# Varying a nanobody against a Streptomyces nitroreductase/quinone reductase family protein

Target sequence: MLLTYTGRKSGRRITIPVGYFDWEPGTVLASTFAHSTWIPNLRTGPTGRLRIRGRDYEAVPTVIEDHTAITELLGVFADRKSPREAKMVGLPGDRKPTPEELHEAGAPRRFVLFQLQT

Starting nanobody: QVQLVESGGGSVQAGGSLRLSCAASGNTIDEYMMGWFRQAPGKEREGVAALVPEYGITYYADSVKGRFTVSLDNAKNTVYLQMNSLKPEDTALYYCAAALFWDGESWTYLEQYDYWGQGTQVTVSA

Backbone model:
């Protein structure tokens, strides 16, 4: 997807490409890393704009950066997603991940849940 | 799973050109972020260029901007790195890498890339 946000220092609109998963209906899950340059702009800003499969959405971000919350999120991810998708986030695809594996896969990552607006 | 094989490395004099290829097999690369990295002797592996195939978005290290071009051939499932105006400091082992769940601005982060080729040597003599 393409994410457009307002840069907190420049005030300019910035567009970046980010990998994502469909999540709940009307919701997408994106990931980045601990050193993300765009996550800080979502904590205090208005809605982001997403382009997904050729369609544009306003979206309300929820940043997930607490390590316990990330571990719980990855547990839900492993239960909902295919073996291929589990491997994309560093989890085993052929069995249920252990709590340690969930924690290790989540440690370098940060997540954003985007609620799409009408 | 994707397997990556680099080719096209070699020796060239300064000012010369080389084209590196990264042939992917086992999966199509259209969902991945593809990166080129290099490692000179005694140095850490560093990002050179990246491509997001879905959008044709490219990133370059400042040291190679205007000299290197990354491109895609979807039909061959292959990424290229065209290297022009080569300098002795470009001498390194060059790696192709693929990231499954990626952030384009984080393109230089090695930990983001799940799959790596064995590398191809580029040597640039003065």
């Amino acid at each position: 997807m393409l994410l457009t946000y307002t840069g907190r220092k420049s005030g300019r609109r910035i567009t970046i490409p980010v990998g994502y998963f469909d999540w709940e209906p009307g919701t997408v899950l994106a990931s980045t890393f601990a050193h993300s340059t765009w996550i800080p702009n979502l904590r205090t800003g208005p809605t982001g704009r997403l382009r997904i499969r050729g369609r544009d959405y306003e979206a309300v971000p929820t940043v997930i950066e607490d390590h316990t919350a990330i571990t719980e999120l990855l547990g839900v991810f492993a239960d909902r997603k295919s073996p291929r998708e589990a491997k994309m986030v560093g989890l085993p695809g052929d069995r249920k991940p252990t709590p340690e594996e969930l924690h290790e896969a989540g440690a370098p990552r940060r997540f954003v849940l985007f609620q799409l607006q009408t | 799973q994707v397997q990556l094989v680099e080719s096209g490395g070699g020796s060239v004099q300064a000012g010369g050109s080389l084209r590196l290829s990264c042939a992917a097999s086992g999966n199509t690369i259209d969902e991945y972020m593809m990166g080129w990295f290099r490692q000179a002797p005694g140095k850490e592996r560093e990002g050179v260029a990246a491509l997001v195939p879905e959008y044709g978005i490219t990133y370059y290290a400042d040291s190679v901007k205007g000299r290197f071009t990354v491109s895609l051939d979807n039909a061959k499932n292959t990424v290229y790195l065209q290297m022009n105006s080569l300098k002795p400091e470009d001498t390194a082992l060059y790696y192709c890498a693929a990231a499954l769940f990626w952030d384009g601005e984080s393109w230089t982060y090695l930990e983001q890339y799940d799959y790596w080729g064995q590398g191809t040597q580029v040597t640039v003599s003065a």

The site on this Streptomyces protein spans strand residues Met1, Leu2 and Pro17, loop residues Gly19 and His35 to Thr37, a strand ending at Phe33, and helix residues Arg84 and Met88. The nanobody's CDR2 lies against the target's N-terminus and Pro17, CDR1 reaches Arg84, and CDR3 covers the rest. Numbering is sequential along each chain and follows no antibody scheme.

Every structure and binding outcome here is computed, and none is measured. Each variant is built on and compared with the template, the best design so far. Changes always refer to nanobody residues.

## 1. Y109T

Tyr109 in CDR3 packs against target Phe33 and His35. Replacing it with threonine is predicted to weaken binding. Thr109 still meets Phe33 but loses His35, probably because it is too short to span both rings. The template keeps tyrosine.

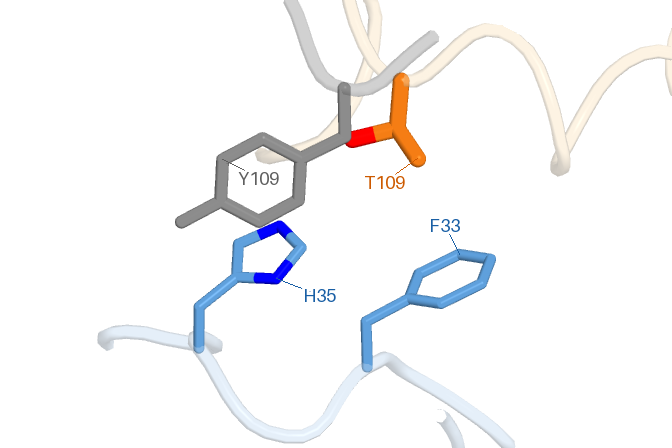
Y109T beside target Phe33 and His35, with the old side chain gray, the new one orange and target residues blue. Here and below, any dashes link polar atoms that lie close in one sampled model; a bond that most other predictions lack is treated as absent in the text.

## 2. N27V + L100M

Asn27 in CDR1 grazes target Arg84, and Leu100 in CDR3 rests on target Met88. Predicted binding stays about the same. Val27 has no lasting contact, Met100 reaches target Lys87 as well as Met88, and nanobody Glu105 gains a hydrogen bond to target Tyr5. These additions bring no clear net benefit, and neither change is kept.

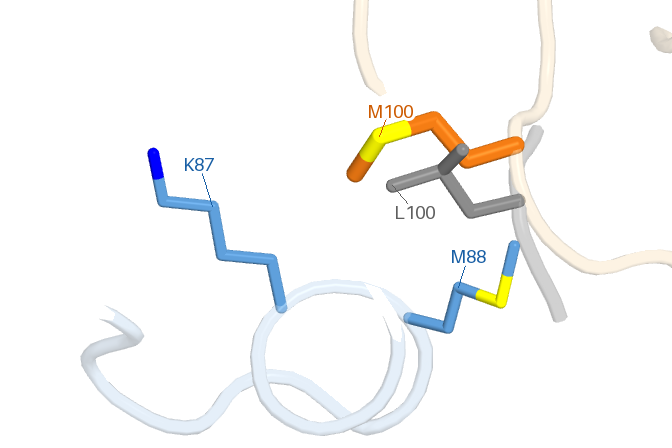
L100M with target Lys87 and Met88.

## 3. L100V + W102F + E105D + Q112E

All four positions lie in CDR3. Leu100 touches target Met88, while Trp102 covers target Pro17 to Gly19 and bonds backbone to backbone with Gly19. Glu105 packs on target Ile16 and hydrogen-bonds to Thr37, and Gln112 meets target Phe33.

The combination is predicted to weaken binding and is dropped. Most contacts survive, and Asp105 adds a bond to target Tyr5. However, Phe102 keeps only the backbone bond at Gly19, and nanobody Tyr109 slips off Phe33. Thinner packing may explain the loss, though no single change can be blamed.

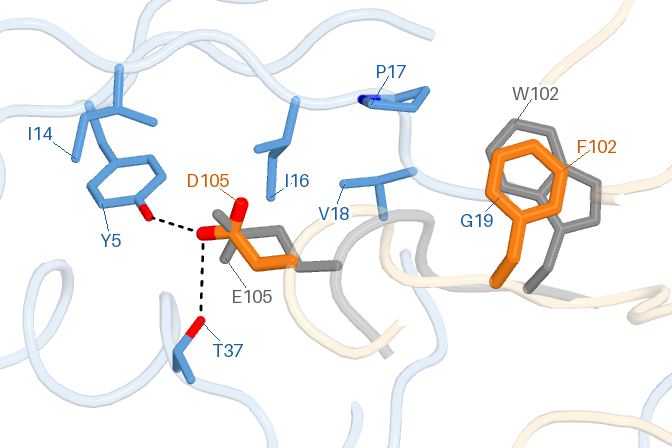
W102F and E105D near target Tyr5, Ile16 to Gly19, and Thr37.

## 4. N27D + Y55L + F101W + Y109S

Asn27 brushes target Arg84. Tyr55 in CDR2 packs on target Met1, Leu2 and Pro17 and hydrogen-bonds to the Met1 backbone. Phe101 in CDR3 sits against target Gly19 to Phe21, Ser31 and Met88, and Tyr109 against target Phe33 and His35.

This variant is predicted to weaken binding greatly, and the template stands. No reliable bound structure emerges. Removing two tyrosine rings while enlarging a closely surrounded phenylalanine plausibly disturbs several patches at once.

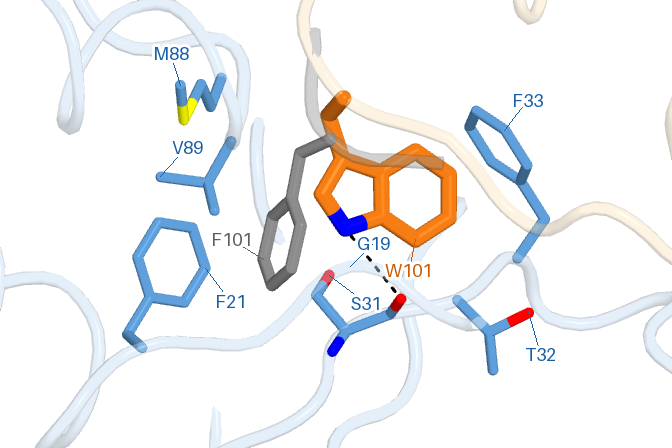
F101W among target Gly19, Phe21, Ser31 to Phe33, Met88 and Val89.

## 5. Y55H + Y59N + G104L + Y109T

Tyr55 holds the target's N-terminus and shares target Pro17 with Tyr59, also in CDR2. Gly104 in CDR3 forms a backbone hydrogen bond with that proline, and Tyr109 covers target Phe33 and His35.

A large weakening is predicted, with no trustworthy placement of the nanobody, so nothing carries forward. Y109T is already unfavorable alone. The other changes may compound it by stripping packing from Pro17 and crowding the close backbone approach that glycine allows.

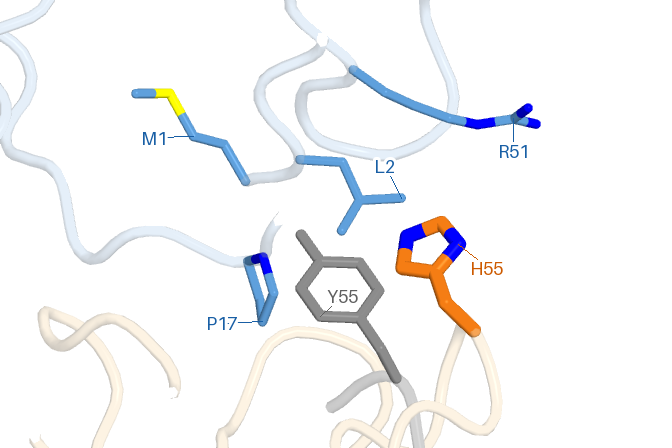
Y55H with target Met1, Leu2, Pro17 and Arg51.

## 6. L100E + F101Y

Leu100 touches only target Met88, while Phe101 lies among target Gly19 to Phe21, Ser31 and Met88. Together the changes are predicted to strengthen binding, and this variant becomes the template.

Glu100 keeps Met88 and adds packing and a salt bridge with target Arg84. Tyr101 retains the ring's contacts and hydrogen-bonds to the backbones of Gly19 and Ser31. Each change seems to add a polar partner without sacrificing packing, though their shares of the gain are unknown.

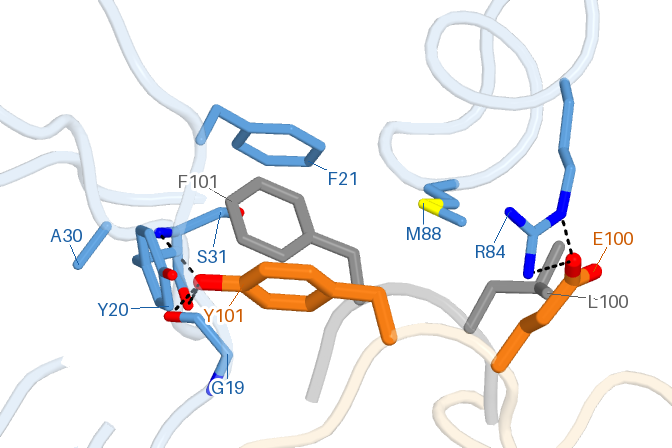
F101Y and L100E with target Gly19 to Phe21, Ser31, Arg84 and Met88.

## 7. I29V + D30S + E105D + S106I

Ile29 and Asp30 in CDR1 have no persistent target contact. Glu105 now packs on target Ile16 and Trp38 and bonds to Thr37, while its CDR3 neighbor Ser106 skims target Thr32. The set is predicted to strengthen binding, and all four changes enter the template.

Asp105 gives up Ile16, keeps Trp38 and bonds to both the side chain and backbone of Thr37. Ile106 packs on target Phe33 and His35. Val29 and Ser30 stay off the target, but nanobody Glu31 regains the salt bridge to target Arg84 that it has in the starting design. A hydrophobic side chain against the two rings is an attractive explanation, but it is not tested alone.

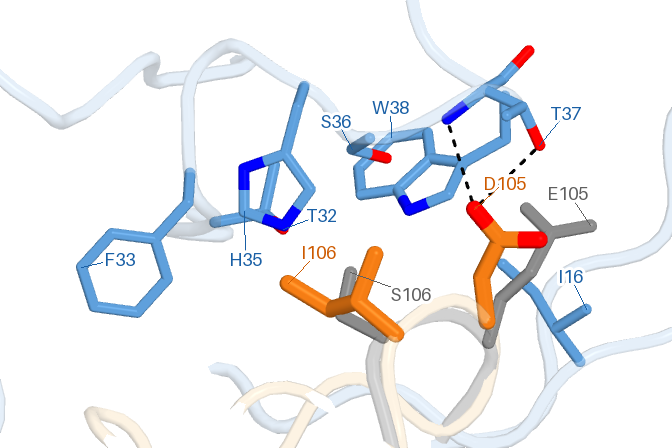
E105D and S106I near target Ile16, Thr32, Phe33 and His35 to Trp38.

## 8. Y32E + I57K

Tyr32 in CDR1 lightly touches target Arg84, and Ile57 in CDR2 packs on target Pro17. The pair is predicted to weaken binding and is set aside.

Glu32 makes no salt bridge to Arg84, and nanobody Glu31 loses its own. Lys57 only brushes Pro17, which nanobody Tyr59 also leaves. A charged side chain probably suits the nonpolar proline poorly, and another acid near Arg84 evidently guarantees no pairing.

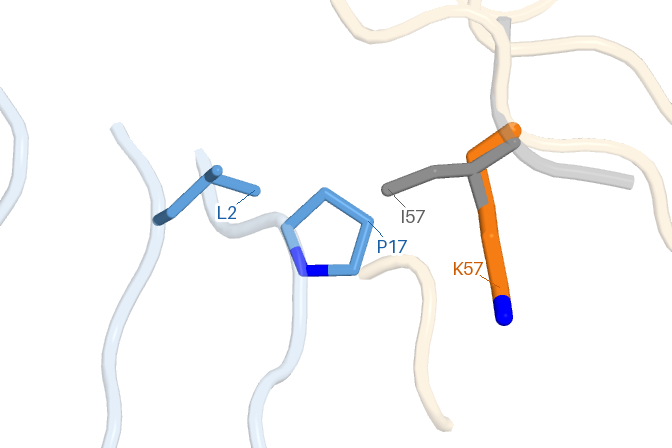
I57K with target Leu2 and Pro17.

## 9. V29I + Y101L + I106S + L110P

Val29 and CDR3's Leu110 make no steady contact. Tyr101 packs between target Phe21, Met88 and their neighbors, bonding to the Gly19 and Ser31 backbones, and Ile106 leans on target Phe33 and His35. Weaker binding is predicted, leaving the template unchanged.

Leu101 loses those bonds and its contact with target Tyr20. Ser106 trades packing for a hydrogen bond to His35, while Ile29 and Pro110 remain uninvolved. Elsewhere, nanobody Trp102 gains packing on Gly19, but Tyr59 and Tyr109 lose target Pro17 and Phe33, respectively. The smaller side chains at 101 and 106 are likely contributors.

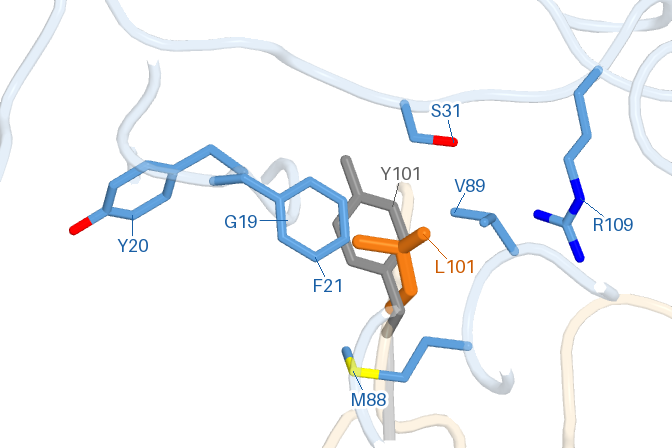
Y101L among target Gly19 to Phe21, Ser31, Met88, Val89 and Arg109.

## 10. E100R

Glu100 forms a salt bridge with target Arg84 and packs on Met88. Arginine here is predicted to weaken binding sharply, so glutamate stays. The complex has no dependable arrangement. Since uncharged leucine and methionine both allow docking in earlier designs, the likely problem goes beyond the lost bridge: a bulky positive group now faces Arg84.

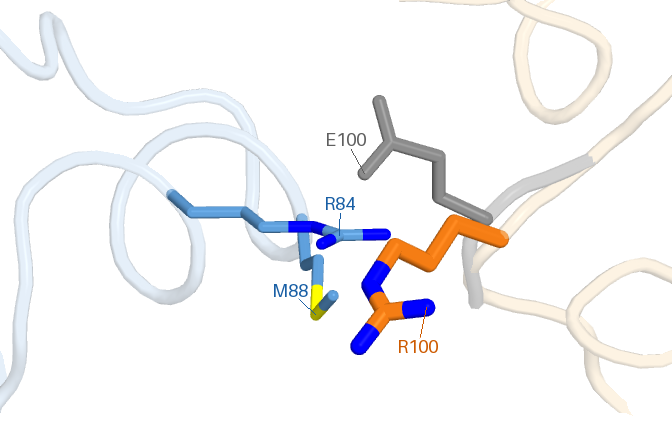
E100R laid onto the template's pose, with target Arg84 and Met88.

## 11. Y55I

Tyr55 packs on target Met1, Leu2 and Pro17 and bonds to the Met1 backbone. This single change is predicted to weaken binding severely and is not kept. No credible binding mode remains. Isoleucine is hydrophobic but lacks the reach, flat ring and hydroxyl that this patch appears to need. Losing Tyr55 could also account for much of the decline in variants 4 and 5.

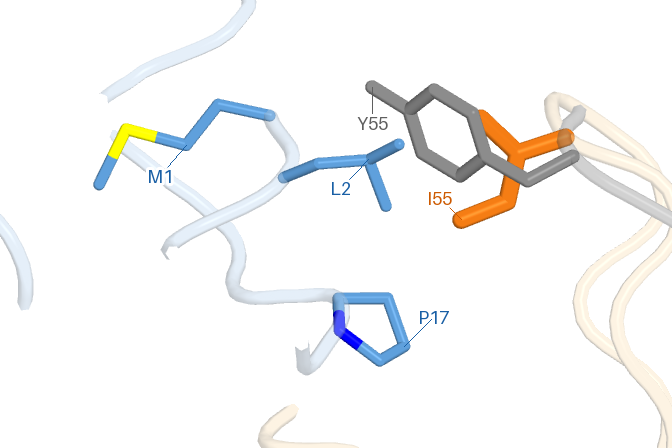
Y55I with target Met1, Leu2 and Pro17.

## 12. Y55N + I57R + G104D + Y109S

Tyr55, Ile57 and Gly104 all meet target Pro17, with Tyr55 also holding Met1 and Leu2. Tyr109 lies on target Phe33 and His35. Predicted binding is much weaker, and the variant is discarded. Its placement is too uncertain to assign contacts. Both tyrosines are sensitive when changed alone, and new charges around the proline probably add to the cost.

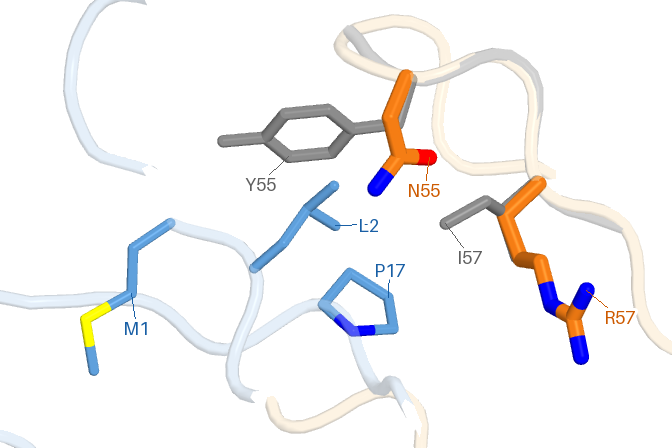
Y55N and I57R laid onto the template's pose, with target Met1, Leu2 and Pro17.

## 13. T108D

Thr108 in CDR3 has no stable contact with the target. Aspartate is predicted to strengthen binding, and it joins the template. Asp108 makes no steady contact either, but nanobody Asp105 gains a hydrogen bond to target Ser36, and Ile106 now packs on that serine. The effect appears indirect, perhaps a small shift of the loop, and the contacts do not reveal its cause.

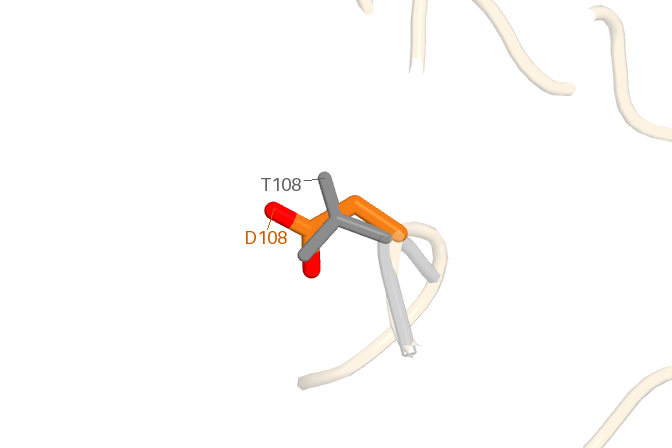
T108D, with no target residue close enough to be drawn.

## 14. E100I + Y101L + I106S + D108G

Glu100 pairs with target Arg84, and Tyr101 bonds to the target backbone at Gly19 and Ser31. Ile106 covers target Phe33, His35 and Ser36, while Asp108 stands clear. These changes are predicted to weaken binding substantially, and none is adopted.

Ile100 retains only target Met88, Leu101 loses its hydrogen bonds, and Ser106 just grazes the target. Gly108 makes no contact, and nanobody Asp105 loses its bond to Ser36. The variant undoes interactions from each earlier gain, which probably explains the size of the drop.

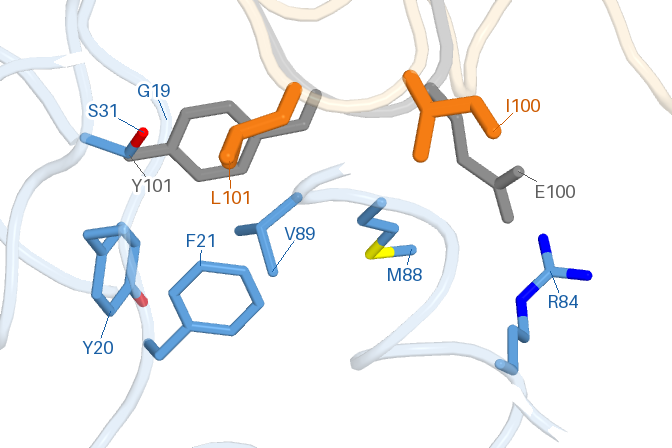
Y101L and E100I with target Gly19 to Phe21, Ser31, Arg84, Met88 and Val89.

## 15. I57H + E100G + I106E + Y109D

Ile57 rests on target Pro17, Glu100 engages target Arg84 and Met88, and Ile106 and Tyr109 share target Phe33 and His35. The prediction is for far weaker binding, so the template holds. No convincing complex forms. Swapping the packing around Phe33 for two acids while removing the Glu100 salt bridge is a plausible cause, although the effects cannot be separated.

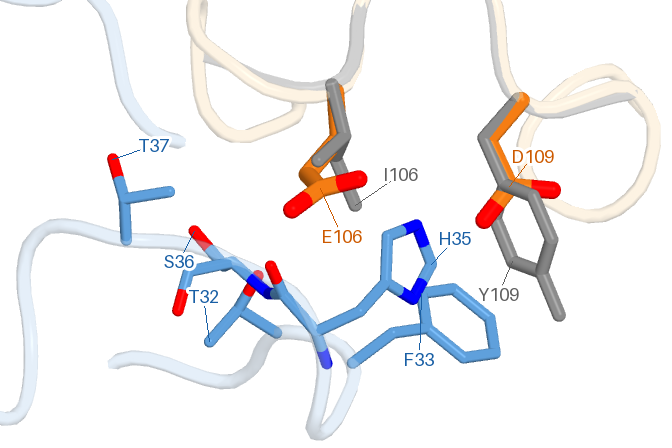
I106E and Y109D laid onto the template's pose, with target Thr32, Phe33 and His35 to Thr37.

## 16. D103W + E111K

In CDR3, Asp103 hydrogen-bonds to target Thr32, Ser36 and Trp38, while Glu111 makes glancing contact with target Phe33. The pair is predicted to weaken binding drastically and is not retained. The nanobody has no well-defined position. Tryptophan probably cannot fit the small polar niche or replace the aspartate's bonds, though the charge reversal at 111 may contribute.

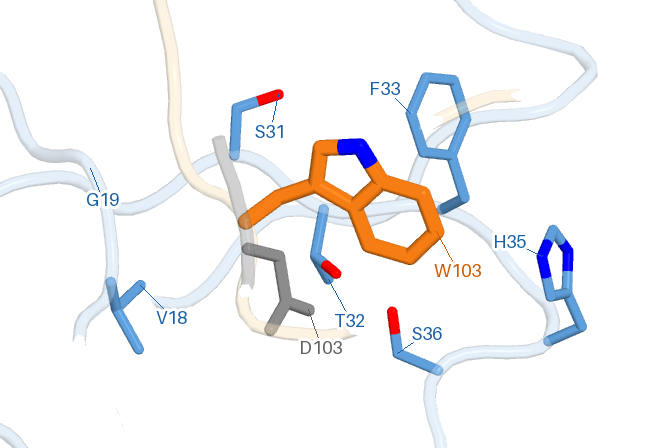
D103W near target Val18, Gly19, Ser31 to Phe33, His35 and Ser36.

## The resulting design and the target's preferences

The best design is variant 13, carrying I29V + D30S + L100E + F101Y + E105D + S106I + T108D. It is predicted to bind far more strongly than the starting nanobody, and its interface is modelled with confidence.

Final sequence: QVQLVESGGGSVQAGGSLRLSCAASGNTVSEYMMGWFRQAPGKEREGVAALVPEYGITYYADSVKGRFTVSLDNAKNTVYLQMNSLKPEDTALYYCAAAEYWDGDIWDYLEQYDYWGQGTQVTVSA

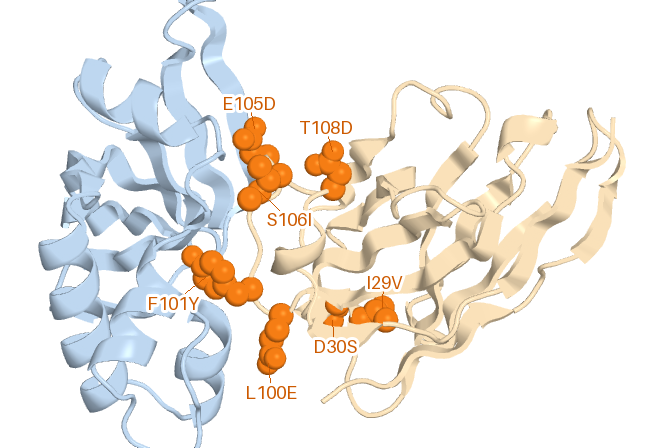
The final complex, with the target pale blue, the nanobody pale orange and side chains that differ from the start as orange spheres.

The predictions favor tyrosine at nanobody position 55 for target Met1, Leu2 and Pro17, with nonpolar Val52 and Ile57 beside the proline. Target Phe33 and His35 suit broad or hydrophobic partners, here Tyr109 and Ile106. Single changes support both tyrosines, while the evidence for Ile57 and Ile106 comes from combinations.

In CDR3, the predictions also favor Glu100, which joins Glu31 in pairing with target Arg84, and Tyr101, which combines packing with bonds to the target backbone. Trp102 and Gly104 bond through their backbones to target Gly19 and Pro17. The short acids Asp103 and Asp105 suit the hydrogen-bond donors of target Thr32 and Ser36 to Trp38, and Asp108 seems to help without direct contact.

The clearest things to avoid are positive charge at position 100 and smaller side chains at 55 or 109. With less certainty, the predictions also argue against charges beside target Pro17, leucine at 101, serine or glutamate at 106, and added bulk at 103 or 104.